# Redesigning a Minibinder for a Pentapeptide Repeat Protein

The target is a pentapeptide repeat-containing protein from the methanotrophic gill symbiont of *Bathymodiolus japonicus*.

Target sequence: MSMINKIDIKNIYGEIIYSHKLSVPVEESSINSKDLRGADLRGFDLRSSDLRGFDLRGAKLCGAKLCGADLIDADLRGADLIDADLIYAHMIRTNLIGSNLNGANYTKELKKYCITDETTIF

Starting binder, the first "best design so far": GLSEVDYFIIALLIEMQEYMKEFMKENGVFAEDVKREDFLNWLVEKTGESEETADARIKVLDYFMGGEWLKVSPEEGAEAVKFLMEEAKNQ

The two are predicted to dock like this:
């Protein structure tokens, strides 16, 4: 049985670019390895990161570099994306309800394929 | 509601993302540093498709996901989608 104490974000090169330390070690099979709700990623370089299907609800991503990141099916409800750079981010079915993208660098056409509503700030 | 054109675009963008990732891995570059001519030449060699077809696919990718350095107008993006859809019908 493997015990783990962190949840990692990797880029397309397999490098760990962020680690969220768990408060206690747990069995690897007992956790969601994509649960980064509320994570503080302000200003992080997340270029080309593999975030497909991640739970980033309420994450602090202000000023984060997300160029080329894979956010397909990621949950960003309520996330702070102010001034984030999302050029070439793949955001099909990314859930942005309640998130704040004011000042973020994206194309308006991308939001057509994201999940948004009237609470999403552009 | 998404249209038939929207589903075509989505399928194309997913495929092009995978090609772009492969190119980036091979060349050790980030998305914002990809030079269009290099990616075009690589894509033609990789797929064997015509330069015209590869160019249109990159235009659609850049229109929906690209930055200011690879400006693709709405007219150019729409024309590229139209071309690719007509090509698919004539196979």
């Amino acid at each position: 049985m493997s015990m783990i104490n962190k949840i990692d974000i990797k880029n397309i090169y397999g490098e760990i670019i962020y680690s969220h330390k768990l408060s206690v070690p747990v069995e690897e099979s007992s956790i969601n390895s994509k649960d980064l709700r509320g994570a503080d990623l302000r200003g992080f370089d997340l270029r080309s990161s593999d975030l497909r299907g991640f739970d980033l609800r309420g994450a602090k991503l202000c000023g984060a570099k997300l160029c080329g990141a894979d956010l397909i099916d990621a949950d960003l409800r309520g996330a702070d994306l102010i001034d984030a750079d999302l050029i070439y981010a793949h955001m099909i079915r990314t859930n942005l309800i309640g998130s704040n993208l004011n000042g973020a660098n994206y194309t308006k056409e991308l939001k057509k394929y994201c999940i948004t509503d009237e609470t999403t700030i552009f | 509601g998404l249209s038939e054109v929207d589903y075509f675009i989505i399928a194309l963008l997913i495929e092009m993302q995978e090609y772009m990732k492969e190119f980036m891995k091979e060349n050790g570059v980030f998305a914002e540093d990809v030079k269009r001519e290099d990616f075009l030449n690589w894509l033609v060699e990789k797929t064997g498709e015509s330069e015209e077809t590869a160019d249109a696919r990159i235009k659609v990718l850049d229109y929906f996901m690209g930055g200011e350095w690879l400006k693709v107008s709405p007219e150019e993006g729409a024309e590229a989608v139209k071309f690719l859809m007509e090509e698919a019908k004539n196979q």

Every structure and every change in binding described here was computed, not measured.

## Step 1: M24R + F30D

M24R + F30D vs. the best design so far, predicted binding: advantage to the best design so far. Met24, on the binder's first helix, packs against target Ile12, and its backbone hydrogen-bonds to target Tyr13. Arg24 keeps the Ile12 contact and gains a hydrogen bond to Ser48, but the Tyr13 bond goes. In the loop that follows, Phe30 lies against target Arg47, whereas Asp30 makes only slight contact with Ser48. The binder also shifts, costing contacts at Ile12, Tyr88 and Ile92. A likely reason is that small, charged Asp30 cannot replace the broad surface of Phe.

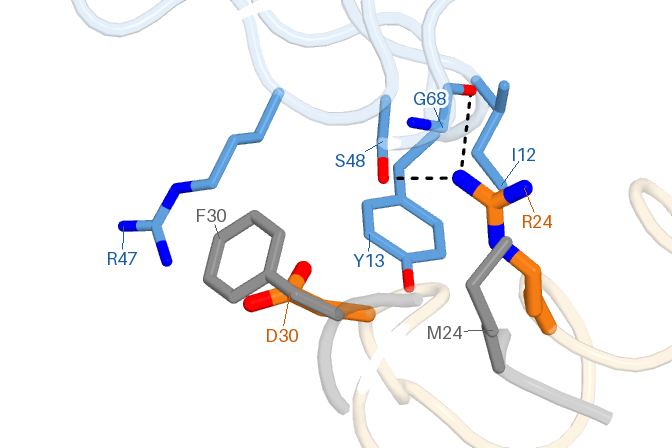
M24R + F30D, with the old side chains in gray, the new ones in orange and target residues including Ile12, Tyr13, Arg47 and Ser48 in blue. Only one of the repeated predictions is pictured each time, with dashes for its possible hydrogen bonds; the text goes by what most predictions agree on, which may be fewer bonds.

## Step 2: A31V + M65F

The modeled complex suggests that A31V + M65F, versus the best design so far, greatly loosens binding to the target. Ala31, in a loop, and Met65, on the third helix, both pack on target Tyr88. Met65 also touches His90 and pairs backbone to backbone with Tyr88. With the substitutions, the model no longer places the binder reliably, so no new contacts can be read. Both new side chains are bulkier, and crowding around Tyr88 is a plausible cause, though the two effects cannot be separated.

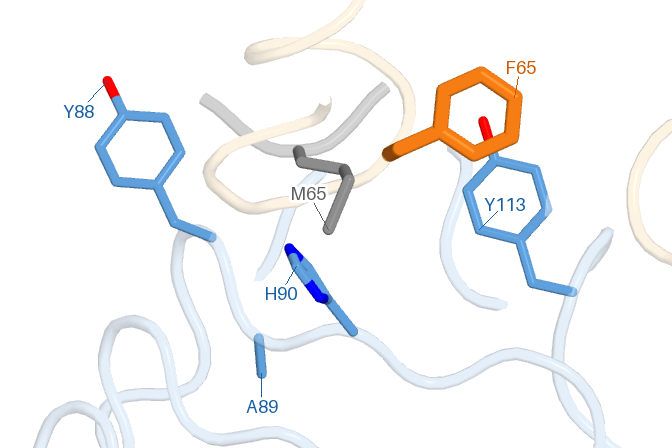
M65F, shown with target residues Tyr88, Ala89, His90 and Tyr113.

## Step 3: D6Q + M24N + F64G

Within the binder, the D6Q + M24N + F64G change is predicted to decrease its affinity for the target by a wide margin. Asp6, early in the first helix, forms a salt bridge with target Lys112 and a hydrogen bond to Tyr113. Met24 covers Ile12. Phe64, on the third helix, packs on Glu109 and Tyr113. The variant has no trustworthy pose. Gln6 lacks the charge needed for the salt bridge and Gly64 has no side chain to pack, so the loss probably reflects missing contacts, but no single substitution can be blamed.

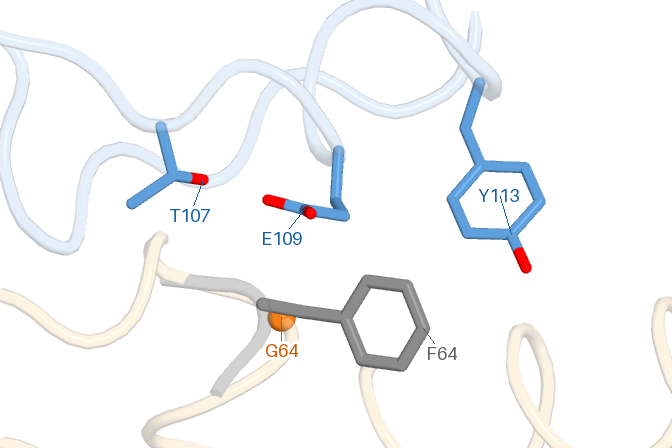
F64G, laid onto the earlier design's pose, with target residues Thr107, Glu109 and Tyr113.

## Step 4: L13D + K21E + F30N + G66A

Binding-wise, the L13D + K21E + F30N + G66A variant is predicted to be severely impaired. In the best design so far, Leu13 packs on target Tyr113, Lys21 pairs with Asp70 despite lying near Arg52, Phe30 covers Arg47, and Gly66 sits lightly near Ile87, Tyr88 and Thr107. The variant's placement is too uncertain to show what replaces these contacts. Charge offers one partial explanation: Glu21 would face Asp70 with a like charge, although it might suit Arg52.

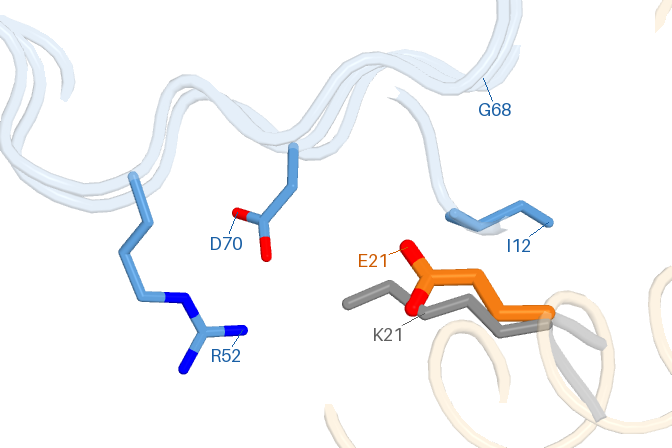
K21E, laid onto the earlier design's pose, with target residues Ile12, Arg52, Gly68 and Asp70.

## Step 5: L13Y + M20L + W69Y

L13Y + M20L + W69Y vs. the best design so far, predicted binding: advantage to the best design so far. Tyr13 leaves target Tyr113 for His90 and Ile92, hydrogen-bonding to His90. Leu20 loses Met20's packing on Tyr88, and Tyr69 touches Tyr88 only lightly where Trp69 packed on both Ile87 and Tyr88. The backbone bond from Met24 to Tyr13 and the hydrogen bond from Asp62 to Tyr88 also vanish. The new contacts seem not to repay this lost packing and bonding.

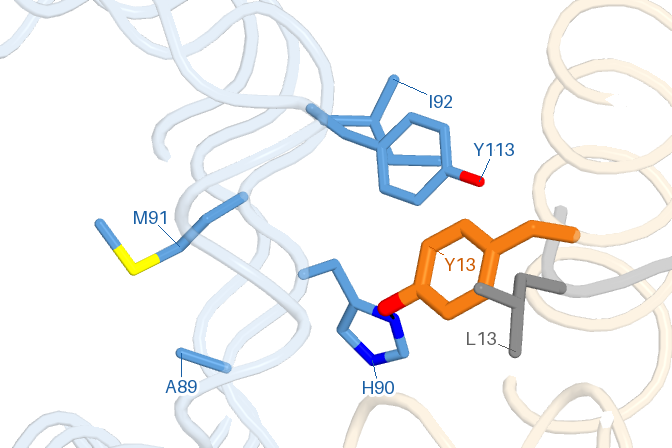
L13Y, shown with target residues including His90, Ile92 and Tyr113.

## Step 6: Q17H + K21R + M24R + F64Y

The modeled complex suggests that Q17H + K21R + M24R + F64Y, versus the best design so far, loosens binding to the target. Much is gained: His17 hydrogen-bonds to target His90 and Glu109, Arg21 keeps the salt bridge to Asp70, Arg24 bonds to Ser48 and the Gly68 backbone, and Tyr64 adds contact with Lys108. Yet position 24 gives up its Ile12 packing and Tyr13 bond, while Met20 and Lys25 lose their packing on Tyr88 and Ile12. Lost nonpolar contact may outweigh the new polar bonds, but the contacts do not settle it.

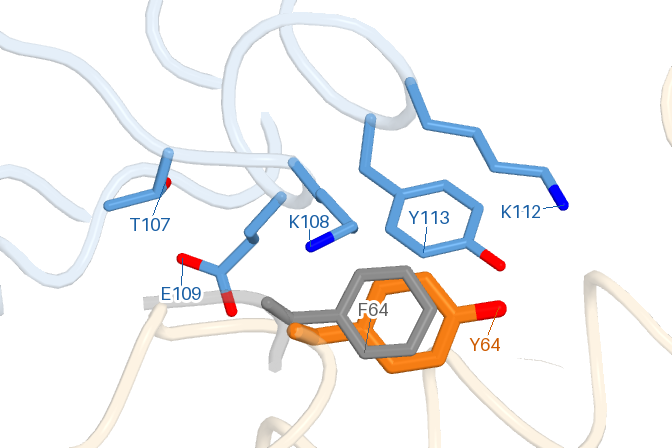
F64Y, shown with target residues including Thr107, Lys108, Glu109 and Tyr113.

## Step 7: D6N + Q17E + G28R + F30R

Within the binder, the D6N + Q17E + G28R + F30R change is predicted to decrease its affinity for the target sharply. Asp6 bridges to target Lys112, Gln17 packs on His90, Gly28 lies lightly beside Tyr13 in a loop, and Phe30 covers Arg47. The model offers no dependable arrangement for the variant. Charge is a reasonable suspect: Asn6 cannot form the salt bridge, and Arg30 would bring a positive charge towards Arg47.

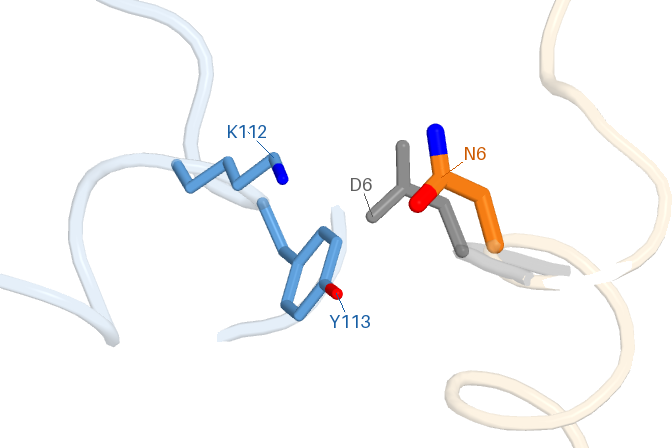
D6N, laid onto the earlier design's pose, with target residues Lys112 and Tyr113.

## Step 8: I10V + L13Y + F64M + M65L

Binding-wise, the I10V + L13Y + F64M + M65L variant is predicted to be much impaired. Ile10 and Leu13, on the first helix, and Phe64 and Met65, on the third, all help to cover the target's surface around Tyr88, Ile92 and Tyr113. The replacements are largely nonpolar too, yet the binder's position becomes unreliable. This hints that side-chain size and shape matter here as well as greasiness, but which substitution does the harm is unknown.

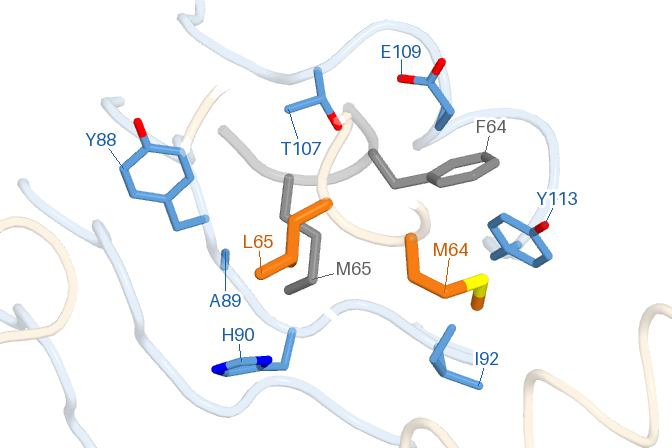
F64M and M65L, shown with target residues including Tyr88, His90, Glu109 and Tyr113.

## Step 9: D6T + I10S + D62S

D6T + I10S + D62S vs. the best design so far, predicted binding: a large advantage to the best design so far. Asp6 holds target Lys112 and Tyr113, Ile10 packs on Ile92 and Tyr113, and Asp62, on the third helix, hydrogen-bonds to Tyr88. No credible pose remains. The set removes two acidic groups and one nonpolar side chain, which together could plausibly weaken both the charged and the greasy parts of the interface.

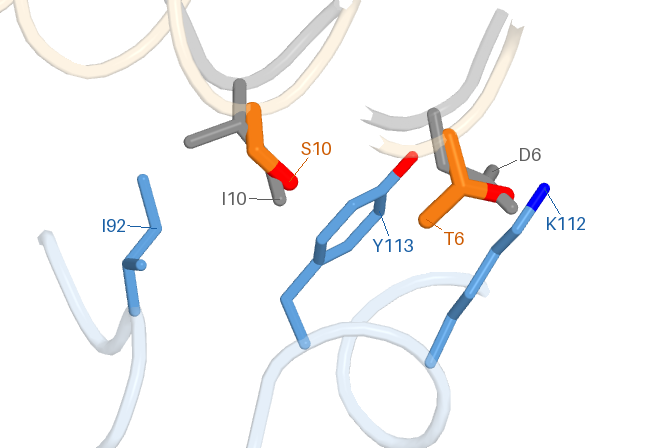
D6T and I10S, shown with target residues Ile92, Lys112 and Tyr113.

## Step 10: M24Q + F30Y

The modeled complex suggests that M24Q + F30Y, versus the best design so far, tightens binding to the target. Gln24 still packs on target Ile12 and now hydrogen-bonds to Ser48, though the backbone bond to Tyr13 is absent from this model. Tyr30 stays on Arg47, as Phe30 did. Arg24 made similar contacts in Step 1 beside Asp30, so retaining an aromatic ring at 30 may be part of the difference. Both substitutions are carried forward.

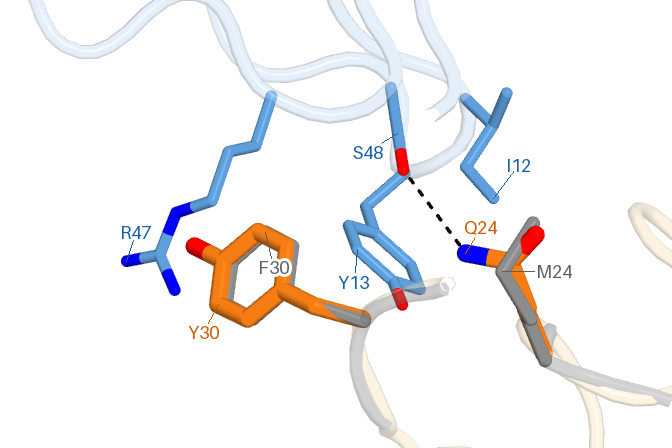
M24Q and F30Y, shown with target residues Ile12, Tyr13, Arg47 and Ser48.

## Step 11: L2M + I10N + L13Q + Y63F

Within the binder, the L2M + I10N + L13Q + Y63F change is predicted to decrease its affinity for the target greatly. Leu2, in the loop before the first helix, packs on target Lys112 and Tyr113. Ile10 reaches Ile92 and Tyr113, Leu13 now packs on Ile92, and Tyr63 rests on Glu109. The variant's pose cannot be trusted. Placing polar Asn10 and Gln13 against nonpolar Ile92 is the likeliest problem, though the set was tested only as a whole.

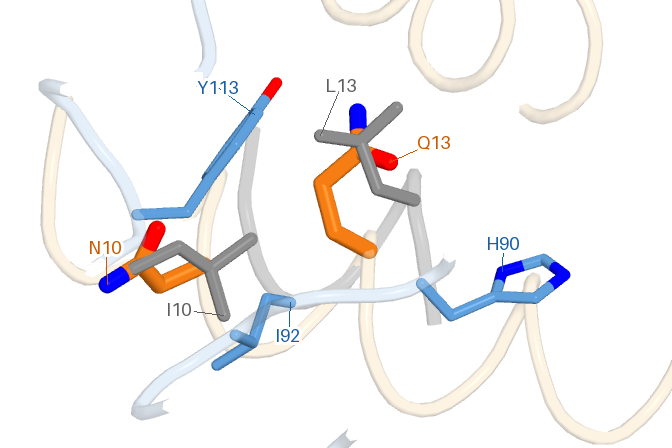
I10N and L13Q, shown with target residues His90, Ile92 and Tyr113.

## Step 12: L2W + I14D + Q17Y

Binding-wise, the L2W + I14D + Q17Y variant is predicted to be improved. Trp2 keeps to target Tyr113 but leaves Lys112. Asp14 trades Ile14's packing on Ile92 for a hydrogen bond to His90. Tyr17 gives up a bond to Arg52, stays on His90, and adds packing on Gly68 and Asp70 with hydrogen bonds to their backbones. Lys21 loses its salt bridge to Asp70. Tyr17's combination of an aromatic ring and a polar hydroxyl probably suits this mixed surface. All three substitutions join the best design so far.

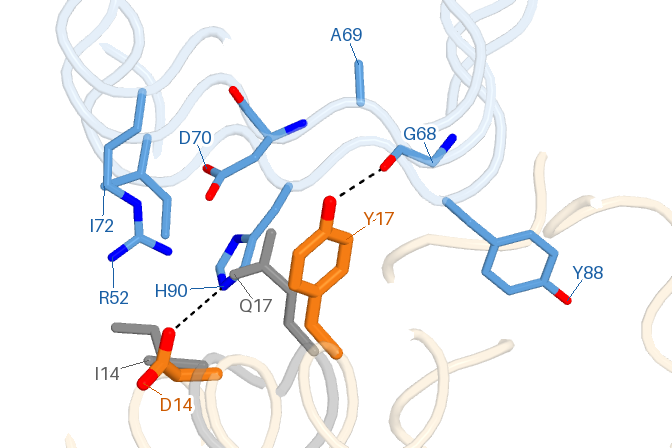
I14D and Q17Y, shown with target residues including Arg52, Gly68, Asp70 and His90.

## Step 13: K25Q + Y30W + W69Y + L70H

K25Q + Y30W + W69Y + L70H vs. the best design so far, predicted binding: advantage to the variant. Gln25 still packs on target Ile12 and adds a hydrogen bond to its backbone. Trp30 spreads from Arg47 onto Tyr13 and Ser48. Tyr69 swaps a bond to Asn105 for packing on Ile87, and His70 gains a hydrogen bond to Tyr88. Some contacts at Tyr88, Thr107 and Lys108 are lost. Trp's larger aromatic surface may help, but the gain belongs to the set. All four substitutions are kept.

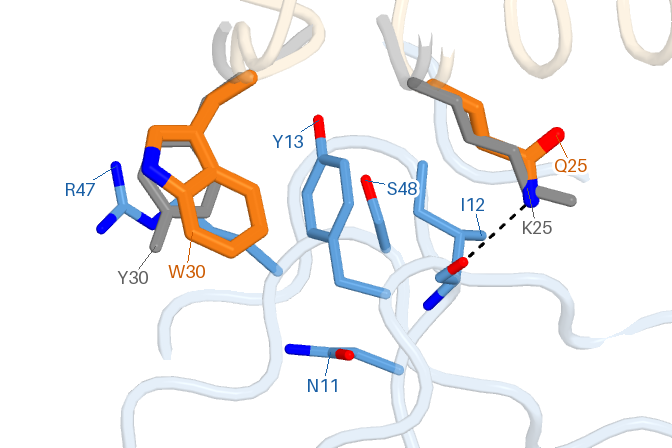
K25Q and Y30W, shown with target residues including Ile12, Tyr13, Arg47 and Ser48.

## Step 14: Q24W + G67H

The modeled complex suggests that Q24W + G67H, versus the best design so far, loosens binding to the target. Trp24 packs on target Ile12, Ser48 and Gly68 but loses Gln24's hydrogen bond to Ser48. His67, in the loop after the third helix, keeps Gly67's backbone bond to Thr107 and adds contacts with Ile87, Asn105 and Tyr106. Leu61 drops its packing on Tyr88. More contacts are gained than lost, so the contacts do not explain this result.

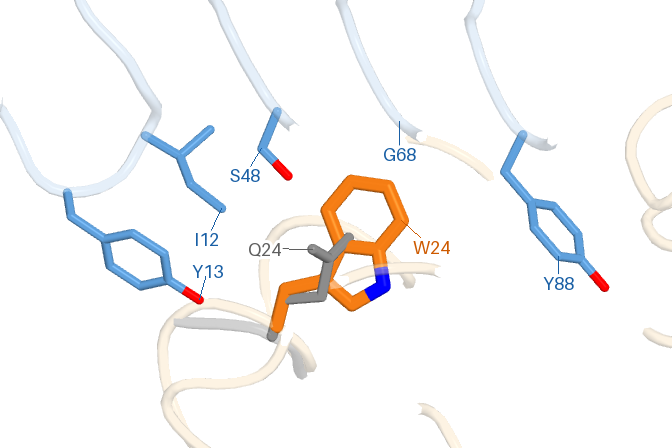
Q24W, shown with target residues including Ile12, Tyr13, Ser48 and Gly68.

## Step 15: W30L + Y69F

Within the binder, the W30L + Y69F change is predicted to decrease its affinity for the target by a large amount. Trp30 packs on target Tyr13, Arg47 and Ser48, while Leu30 keeps only Arg47. Phe69 makes slight contact with Ile87 and Tyr88, where Tyr69 packed on Ile87. The smaller, non-aromatic Leu30 probably covers too little of the target, but Y69F may contribute too.

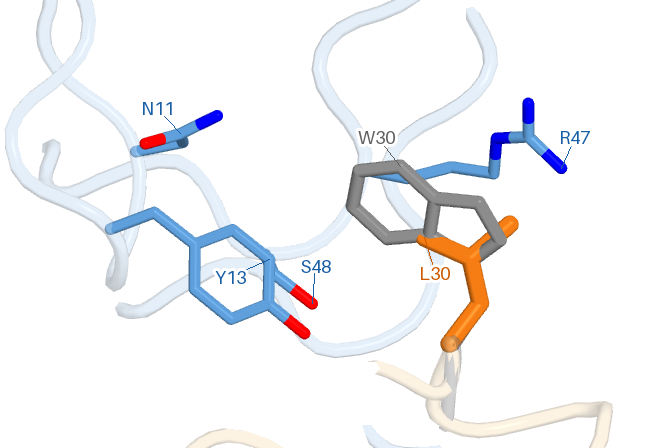
W30L, shown with target residues Asn11, Tyr13, Arg47 and Ser48.

## Step 16: E32M + Y63N + H70I

Binding-wise, the E32M + Y63N + H70I variant is predicted to be severely impaired. Glu32, in the loop beside Trp30, forms a salt bridge with target Arg47; Met32 packs on Cys67 and Tyr88 instead. Asn63 touches Glu109 only lightly, and Ile70 loses His70's hydrogen bond to Tyr88. Gln24 and Gln25 also lose hydrogen bonds. An uncharged Met cannot answer Arg47's charge, which likely accounts for part of the loss.

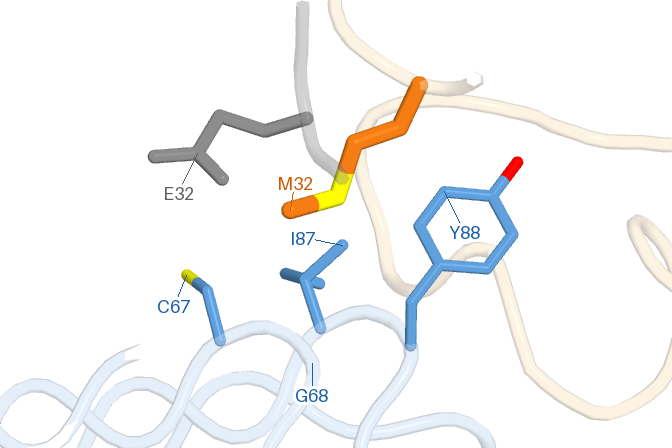
E32M, with the old binder laid onto the new pose and target residues Cys67, Gly68, Ile87 and Tyr88.

## The final design

The best design overall is the one reached in Step 13, carrying L2W + I14D + Q17Y + M24Q + K25Q + F30W + W69Y + L70H. It is predicted to bind far better than the starting design.

Final binder: GWSEVDYFIIALLDEMYEYMKEFQQENGVWAEDVKREDFLNWLVEKTGESEETADARIKVLDYFMGGEYHKVSPEEGAEAVKFLMEEAKNQ

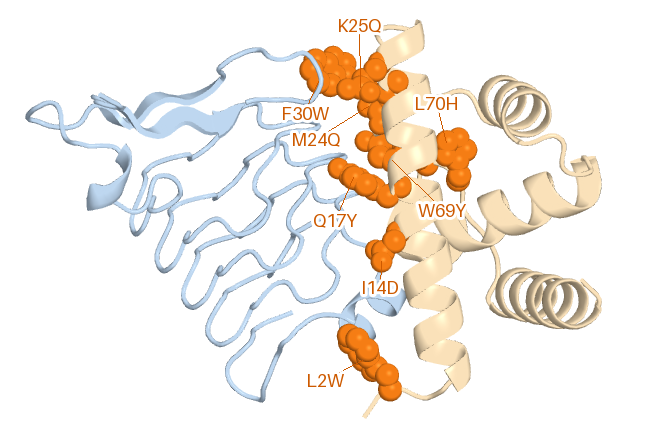
The whole final complex, with the target in pale blue, the binder in pale orange and the side chains that differ from the start as orange spheres.

## What this target wants from a binder

The predictions favor an acidic residue at 6, facing target Lys112 and Tyr113; Gln, Asn and Thr all fared much worse there, always in company. Nonpolar Ile10 and Leu13 suit Ile92 and Tyr113, and no replacement tried at either position helped. Phe64 and Met65 are likewise best left alone.

Around target Ile12 and Ser48, Gln24 is favored over Met, Arg, Asn and Trp, with Gln25 beside it. Position 30 wants a broad aromatic side chain over Arg47: Tyr and Trp came with gains, while Asp, Asn, Arg and Leu came with losses. Glu32 should keep its charge for Arg47.

Near His90, Asp14 and Tyr17 arrived together in a gain, whereas His or Glu at 17 belonged to weaker sets. Tyr69 and His70 look suitable near Ile87 and Tyr88, though Tyr69 also appeared in a losing set.

What to avoid is polar groups against Ile92, lost charge opposite Lys112 or Arg47, and untested bulk near Tyr88. Since most substitutions were tried in groups, these are leanings, and whether any of the designs truly binds remains unknown.